# Fitting a Minibinder to an Acidic, Partly Greasy Surface

How do you hold on to a surface where carboxylates sit right beside aromatic rings? Charged groups need compensation when they leave water, while nonpolar groups favor burial, and a binder has to serve both within a small area. That is the problem posed by this largely helical site on the UPF0122 protein DCR62_05325, from the Terrabacteria group.

Here is the target: MMNQNLEKKNHYNILYSYYQDLLTEKQKEVFENYYFEDYSLSEISLALKVSRNAIWDLLKKVERNLDNYENKLHLYQKNINLNKQLDLLKKYVNPEGLKIIEKIKEME

And here is our starting minibinder, 83 residues long: MTISELVAEYLKAAAAGADSPELRKALEKIYEEYQSMSLDERREELSRRGGFSLVNVLNNPEFKRVQRELRRERRRRRSRRRR

Backbone model:
Amino acid sequence: MMNQNLEKKNHYNILYSYYQDLLTEKQKEVFENYYFEDYSLSEISLALKVSRNAIWDLLKKVERNLDNYENKLHLYQKNINLNKQLDLLKKYVNPEGLKIIEKIKEME
Amino acid sequence: MTISELVAEYLKAAAAGADSPELRKALEKIYEEYQSMSLDERREELSRRGGFSLVNVLNNPEFKRVQRELRRERRRRRSRRRR
């Protein structure tokens, strides 16, 4: 059975890895504290001296921004598609070709 | 060891069916290395195309548990020294 809450958190953290440079420093700071450092809204609120509601609103805006960026740029979807084709290509290449495929995957 | 190497070690151990204490120790090493990195270094590692393994570790519930526990231990040690 799928874990929808874990999958949702993974989703935004993956998109963040692609699109973080398009976010403001404040948006990055709050996202990172909440999602990567696992601080509560209350802990972030106290540290940044901003209300919990403002933190939550900002996180929701970041999530919408990340989804909008992916809907327009498709960097994550393109990476998924590339890796799928590289995996299929593996069965048609010799060991030197496999080395090249692995180099391409490392570049991603 | 770099963060990328530590993450690779964890993933290999998990795939090999390593027991819970071994996997937890590997996650503790990742936490300590991640904490030693500057903010710019962390962001750079996250944006590298090979960085998806790091993101998956950071999202791992067991890693978050390790993170909370080690953060609590560092707070206790600082509190004792200030007395």
């Amino acid at each position: 059975m799928m874990n929808q809450n874990l999958e949702k958190k993974n989703h935004y953290n993956i998109l963040y890895s692609y699109y973080q440079d398009l976010l403001t420093e404040k948006q990055k700071e709050v996202f990172e504290n909440y999602y990567f450092e696992d601080y509560s809204l209350s802990e972030i609120s106290l540290a940044l001296k901003v209300s919990r509601n403002a933190i939550w609103d900002l996180l929701k805006k970041v999530e919408r921004n990340l989804d909008n960026y992916e809907n327009k740029l498709h960097l994550y979807q393109k990476n998924i598609n590339l890796n799928k084709q590289l995996d299929l290509l593996k069965k048609y290449v010799n060991p030197e070709g496999l080395k090249i495929i692995e180099k391409i995957k490392e570049m991603e | 060891m770099t963060i990328s190497e530590l993450v690779a070690e964890y993933l290999k151990a998990a795939a090999a069916g390593a027991d819970s204490p071994e996997l937890r120790k590997a996650l503790e090493k990742i936490y300590e290395e991640y904490q030693s990195m500057s903010l710019d270094e962390r962001r750079e590692e996250l944006s590298r195309r090979g960085g998806f393994s790091l993101v998956n570790v950071l999202n791992n519930p067991e890693f978050k548990r390790v993170q909370r526990e080690l953060r609590r231990e560092r707070r206790r040690r600082r509190s004792r020294r200030r007395r």

Every structure is a model, and computation, rather than measurement, decides whether a swap helps binding, hurts it or leaves it alone.

The binder approaches with its third, fourth and fifth helices. They face the target's acidic Glu25, Glu32, Glu37 and Asp38, along with its less polar Ile14, Tyr18 and Phe36. We compare each design with the baseline, the best sequence so far, and build on a new design only when it does better.

## Arg48Leu + Arg71Leu

We begin with Arg48Leu + Arg71Leu, and the predicted effect is strongly negative. No reliable bound arrangement emerges. The binder's Arg48, in a loop, has no lasting contact to lose. Its Arg71, on helix 5, forms a salt bridge with the target's Glu37, hydrogen bonds to that residue's backbone and rests against Tyr39. Leucine cannot supply those polar interactions, which makes position 71 the likelier culprit, though this pair cannot prove it.

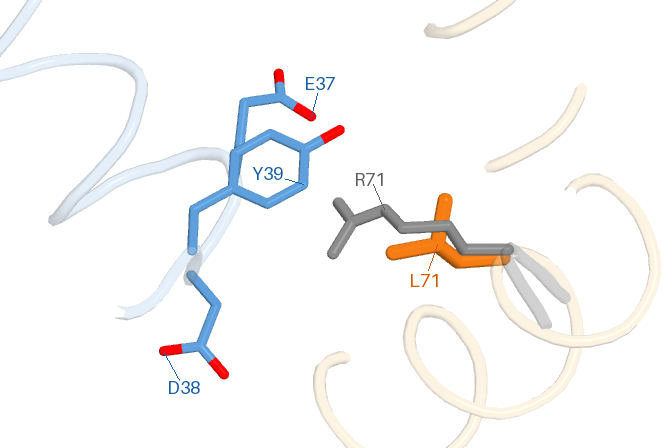
Arg71Leu, laid onto the earlier pose near Glu37, Asp38 and Tyr39, with the old side chain gray, the new one orange and target residues blue. Only one of the repeated predictions is pictured each time, with dashes for its possible hydrogen bonds; some don't hold up in repeat predictions, and the text doesn't count them.

## Ser47Arg

Ser47Arg is predicted to be advantageous. On binder helix 3, the serine only grazes the target's Ser17 and Gln20. Arginine brings length and positive charge, and forms a salt bridge with the target's Asp21, which plausibly explains the gain. Nearby, the binder's Arg49 picks up a hydrogen bond to Ser17 and settles against Tyr18, while its Phe52 loses touch with that ring. This becomes our baseline.

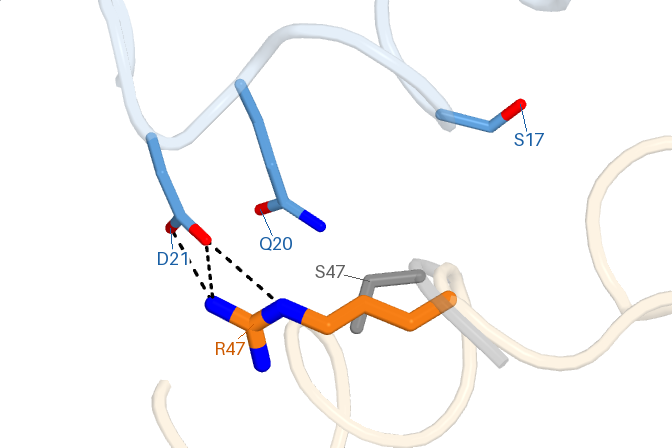
Ser47Arg with the target's Ser17, Gln20 and Asp21.

## Leu46Arg

One position back, Leu46Arg has a negative predicted effect. The leucine lies against the target's Tyr16, Ser17 and Phe36. Arginine keeps Phe36 and makes a salt bridge with Glu32, but gives up Tyr16 and Ser17, and the binder's Arg43 loses its backbone hydrogen bond to Gln20. Apparently a new charge pair does not repay the loss of a snug, nonpolar fit. We keep the leucine.

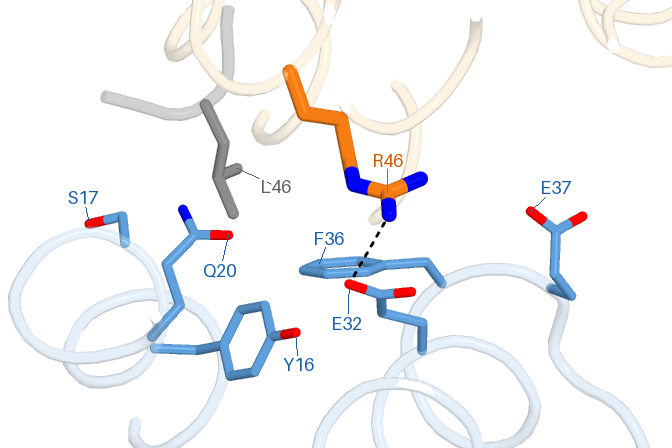
Leu46Arg with the target's Tyr16, Ser17, Gln20, Glu32 and Phe36.

## Leu46Glu + Arg68Glu

Leu46Glu + Arg68Glu is predicted to be severely damaging, and the model cannot place the binder with confidence. One carboxylate replaces the leucine beside the target's aromatic rings. The other replaces a helix 5 arginine that pairs with the target's Asp38, presumably turning attraction into repulsion. Either could be responsible, and we take neither forward.

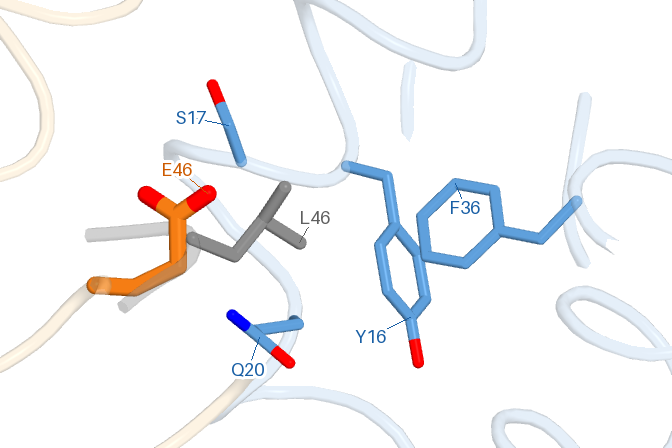
Leu46Glu with the target's Tyr16, Ser17, Gln20 and Phe36.

## Arg71Ile

For Arg71Ile, the predicted effect is sharply negative, with no trustworthy complex. Here a single swap is enough. Isoleucine might offer a greasy surface to the target's Tyr39, but it has neither the charge for Glu37 nor a side-chain donor for its backbone. We can infer that arginine's polar tip matters here, and the baseline stands.

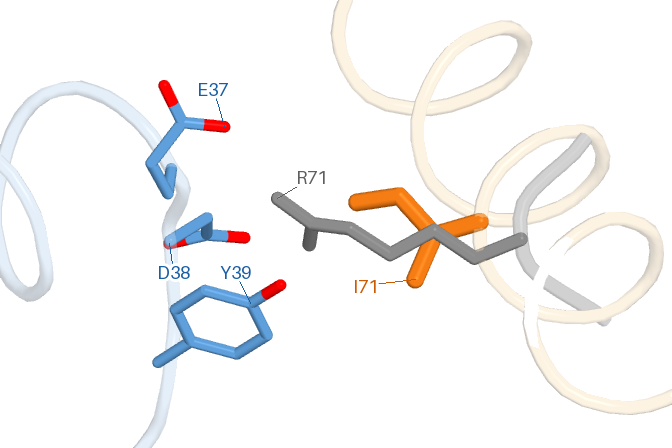
Arg71Ile, laid onto the earlier pose beside the target's Glu37, Asp38 and Tyr39.

## Arg47His + Asn59Thr + Pro61Trp

Together, Arg47His + Asn59Thr + Pro61Trp are predicted to do serious damage, leaving the binder's position uncertain. Histidine, shorter and mostly neutral, is a poor substitute in the salt bridge to the target's Asp21. Threonine replaces a helix 4 asparagine that hydrogen bonds to the target's Asn10 and Asn13. Tryptophan adds bulk early in helix 5, where proline has no persistent contact. We cannot divide the blame, and all three are dropped.

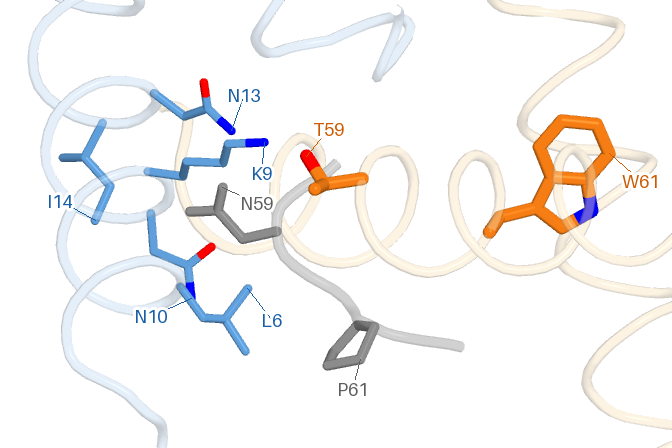
Asn59Thr and Pro61Trp, laid onto the earlier pose near the target's Leu6, Asn10 and Asn13.

## Leu11Asn + Asn59Ala

With Leu11Asn + Asn59Ala, the predicted effect is positive. Position 11, on binder helix 1, makes no steady contact before or after. Alanine at 59 surrenders the hydrogen bonds to the target's Asn10 and Asn13 and simply nestles against Asn10. Elsewhere, the binder's Phe52 regains Tyr18, and its Lys64 gains a hydrogen bond to the Tyr35 backbone.

Perhaps the smaller side chain lets the helices settle better, although we cannot separate the swaps. At least those hydrogen bonds appear dispensable. Both swaps enter the baseline.

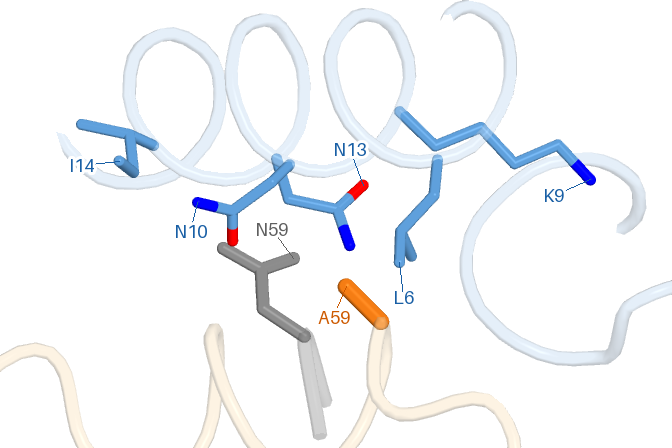
Asn59Ala with the target's Asn10, Asn13 and neighboring residues.

## Phe52Val

Phe52Val is predicted to be tolerated, with essentially no change. On binder helix 4, valine touches the target's Tyr18 just as phenylalanine does, and the binder's Val55 gains contact with Phe36. A modest hydrophobic group seems sufficient here. With no gain, the baseline keeps its phenylalanine.

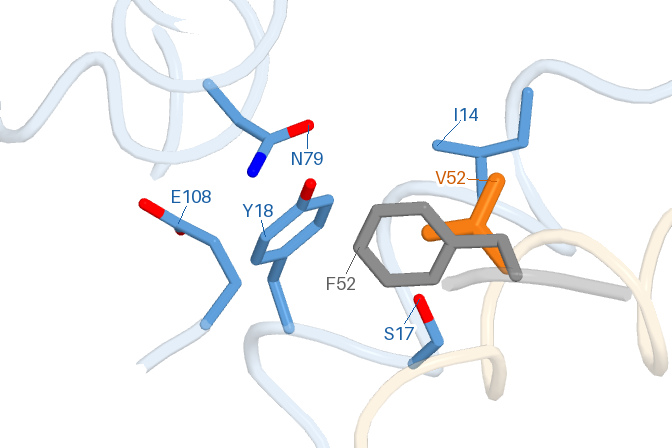
Phe52Val with the target's Ile14, Ser17 and Tyr18.

## Ile30Val + Phe52Val + Asn56Gln

The combination Ile30Val + Phe52Val + Asn56Gln is predicted to be advantageous. Position 30, on binder helix 2, stays out of the interface. Val52 now meets the target's Ile14 as well as Tyr18. At 56, asparagine only brushes the target's Asn10, whereas glutamine, one methylene longer, lies against Ile14. The binder's Val55 also gains a backbone hydrogen bond to Asn13.

Since Phe52Val alone is neutral, the gain seems to need at least one of its companions, and better coverage of Ile14 is a reasonable guess. All three join the baseline.

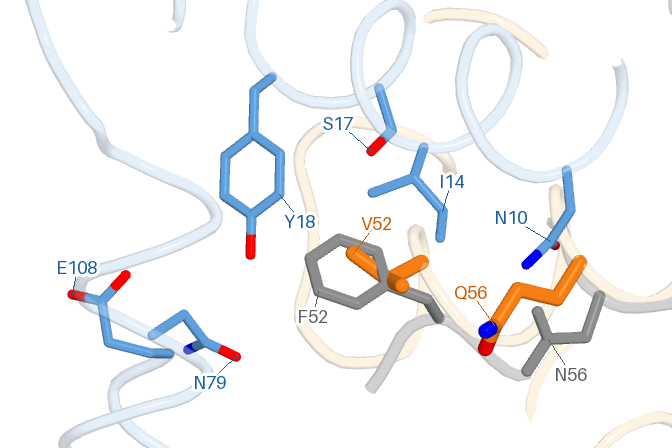
Phe52Val and Asn56Gln with the target's Asn10, Ile14 and Tyr18.

## Leu58Tyr + Pro61Ala + Arg68Glu

A large negative effect is predicted for Leu58Tyr + Pro61Ala + Arg68Glu, and no convincing docking remains. In the baseline, the binder's Leu58 sits against the target's Phe36, Pro61 now touches Leu6, and Arg68 pairs with Asp38. Tyrosine may crowd the first site, alanine may loosen the second, and glutamate reverses the charge at the third. The causes are entangled, and we keep none of these swaps.

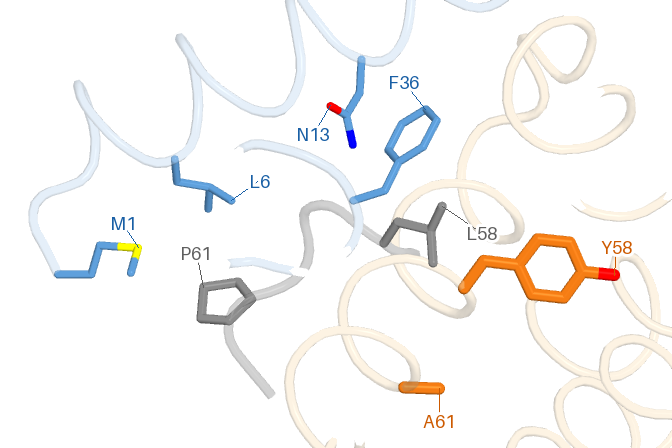
Leu58Tyr and Pro61Ala, laid onto the earlier pose near the target's Leu6, Asn13 and Phe36.

## Leu46His + Gln67Trp

Leu46His + Gln67Trp is predicted to be highly damaging. Histidine retains the target's Phe36 but loses Tyr16 and Ser17. On helix 5, Gln67 hydrogen bonds to the Phe36 backbone and leans on Glu37, while its replacement hardly reaches Phe36 at all. The whole binder shifts, and its Val52 leaves Ile14 and Tyr18. Poor fit around Phe36, from either swap or both, may thus disturb a separate patch. The baseline is unchanged.

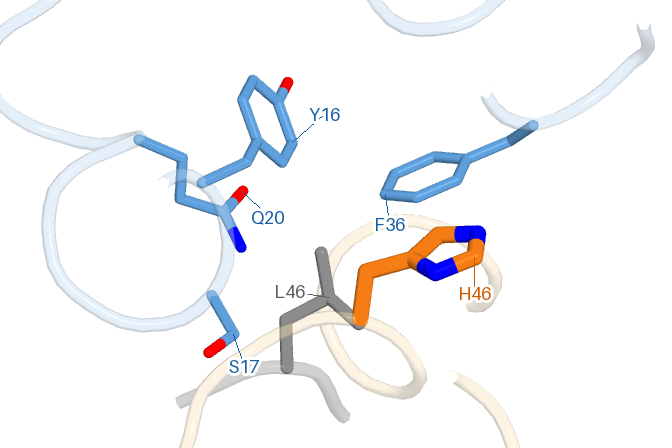
Leu46His with the target's Tyr16, Ser17, Gln20 and Phe36.

## Arg43Pro + Lys64His

For Arg43Pro + Lys64His, the predicted effect is heavily negative, and the model finds no dependable pose. The binder's Arg43 forms salt bridges with the target's Glu25 and Glu32, despite nearby Lys28, and makes a backbone hydrogen bond to Gln20. Proline removes that charge and may distort helix 3. Histidine at 64 would probably weaken the lysine's pairing with the target's Asp38. Both are plausible costs, and we discard the pair.

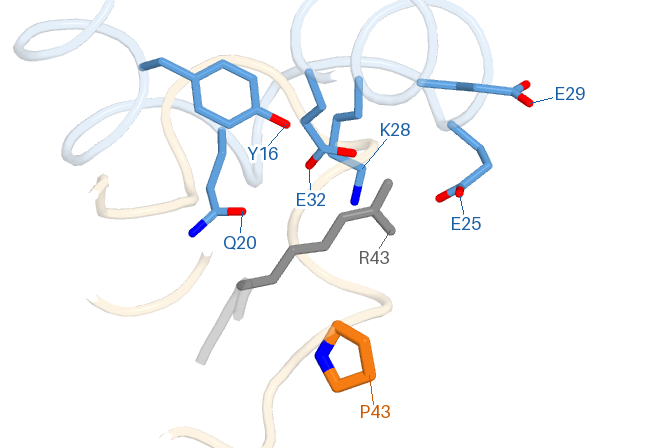
Arg43Pro, laid onto the earlier pose near the target's Gln20, Glu25, Lys28 and Glu32.

## Arg71Leu

On its own, Arg71Leu is predicted to be very damaging. This time we have a complex to inspect. The leucine loses the salt bridge and hydrogen bond to the target's Glu37 and only skims Tyr39. The binder's Lys64 also loses its salt bridge to Asp38. Together with the isoleucine result, this suggests that Arg71 anchors helix 5 to the target's acidic loop in a way these hydrocarbons cannot. Arginine stays.

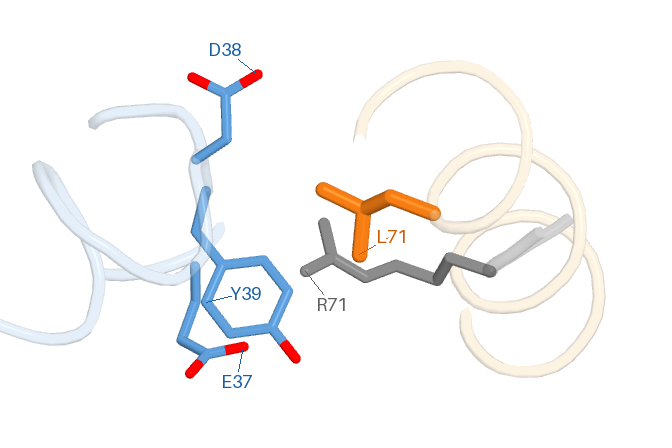
Arg71Leu with the target's Glu37, Asp38 and Tyr39.

## Leu58Lys

Leu58Lys has a strongly negative predicted effect, with no credible bound position. The leucine on binder helix 4 covers the target's Phe36. Lysine would bring a charge to that nonpolar contact, likely paying to shed water without an acidic partner in reach. An acidic target need not welcome a positive charge everywhere, and we retain leucine.

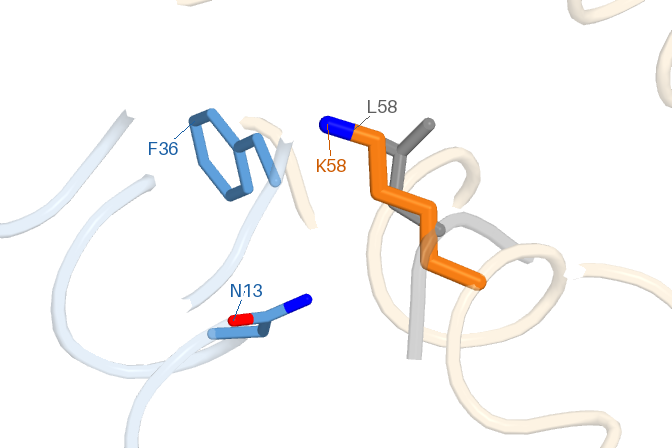
Leu58Lys, laid onto the earlier pose beside the target's Asn13 and Phe36.

## Arg42Ile + Arg47Glu

Arg42Ile + Arg47Glu is predicted to be deeply damaging, and the binder's placement again becomes unreliable. Both swaps remove salt-bridging arginines from helix 3. Isoleucine cannot pair with the target's Glu37, and glutamate would face Asp21 with a like charge. Lost charge complementarity is the natural reading, though the shares are unknown. The baseline holds.

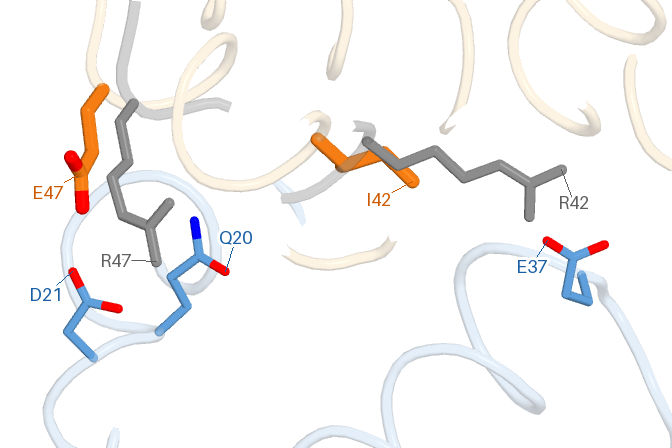
Arg47Glu and Arg42Ile, laid onto the earlier pose near the target's Gln20, Asp21 and Glu37.

## Leu46Ser + Leu58Met + Ala59Gly

The predicted effect of Leu46Ser + Leu58Met + Ala59Gly is negative. Serine still touches the target's Tyr16 and Phe36 and adds a hydrogen bond to Gln20, but loses Ser17. Methionine preserves the Phe36 contact. Glycine has only glancing contact around Asn10 and may make helix 4 less stable, and the binder's Val52 slips off Ile14. The picture suggests looser packing overall, without singling out one swap. We pass on these.

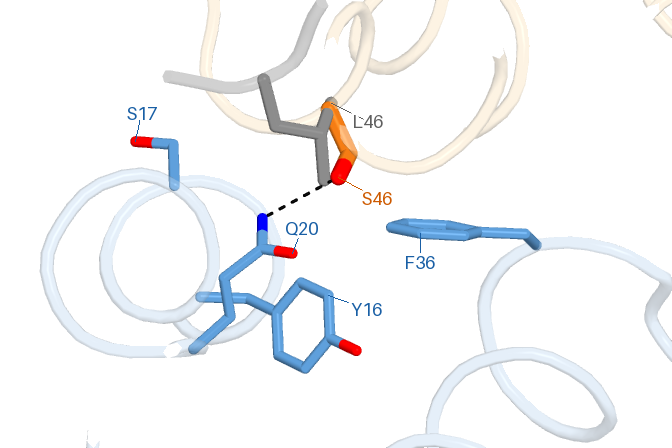
Leu46Ser with the target's Tyr16, Ser17, Gln20 and Phe36.

## Lys64Ile

Lys64Ile is predicted to be tolerated, leaving things about level. Isoleucine still touches the target's Asp38, but loses the salt bridge to it and the hydrogen bond to the Tyr35 backbone. It also removes a positive charge from beside the target's Lys9, and the binder's Gln35 and Gln67 gain hydrogen bonds to Glu37. These changes may roughly cancel. The baseline keeps lysine.

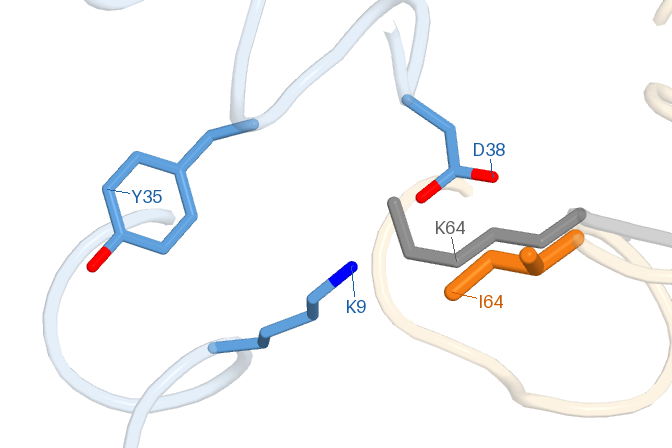
Lys64Ile with the target's Lys9, Tyr35 and Asp38.

## What this target wants

Our best design carries Leu11Asn + Ile30Val + Ser47Arg + Phe52Val + Asn56Gln + Asn59Ala. It is predicted to bind far better than the starting design, and its interface is modelled with confidence.

Its sequence is: MTISELVAEYNKAAAAGADSPELRKALEKVYEEYQSMSLDERREELRRRGGVSLVQVLANPEFKRVQRELRRERRRRRSRRRR

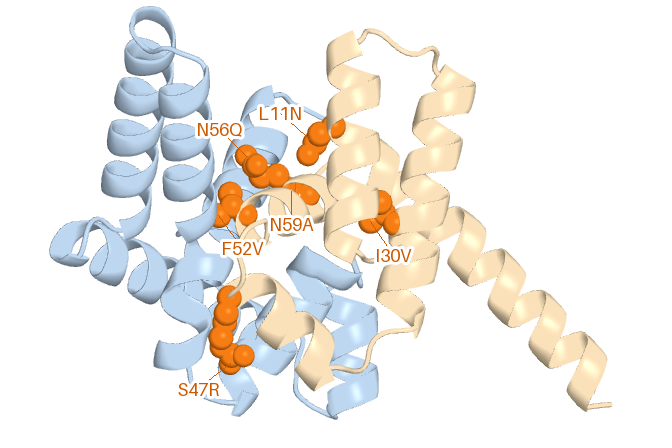
The whole final complex, with the target pale blue, the binder pale orange and the side chains that differ from the start as orange spheres.

The predictions favor arginines placed against particular target carboxylates. The clearest cases are the binder's Arg71, at Glu37, and Arg47, at Asp21. Its Arg42 at Glu37, Arg43 at Glu25 and Glu32, and Arg68 at Asp38 also look worth keeping, though they change only alongside other swaps. Position 64 accepts isoleucine, so not every salt bridge is essential.

Among those charges, the predictions favor a nonpolar core, with binder Leu46 and Leu58 against the target's Phe36, and Gln67 hydrogen bonding to its backbone. Along helix 4, the preferred combination has Val52, Val55 and Gln56 covering the target's Ile14, with a small alanine at 59 against Asn10.

What they disfavor is a charge at binder position 46 or 58, leucine or isoleucine at 71 and, less certainly, acidic side chains facing the target's Asp21 or Asp38. In these models, the binder does best when it meets acids with arginines and keeps the aromatic patch between them covered with hydrocarbon.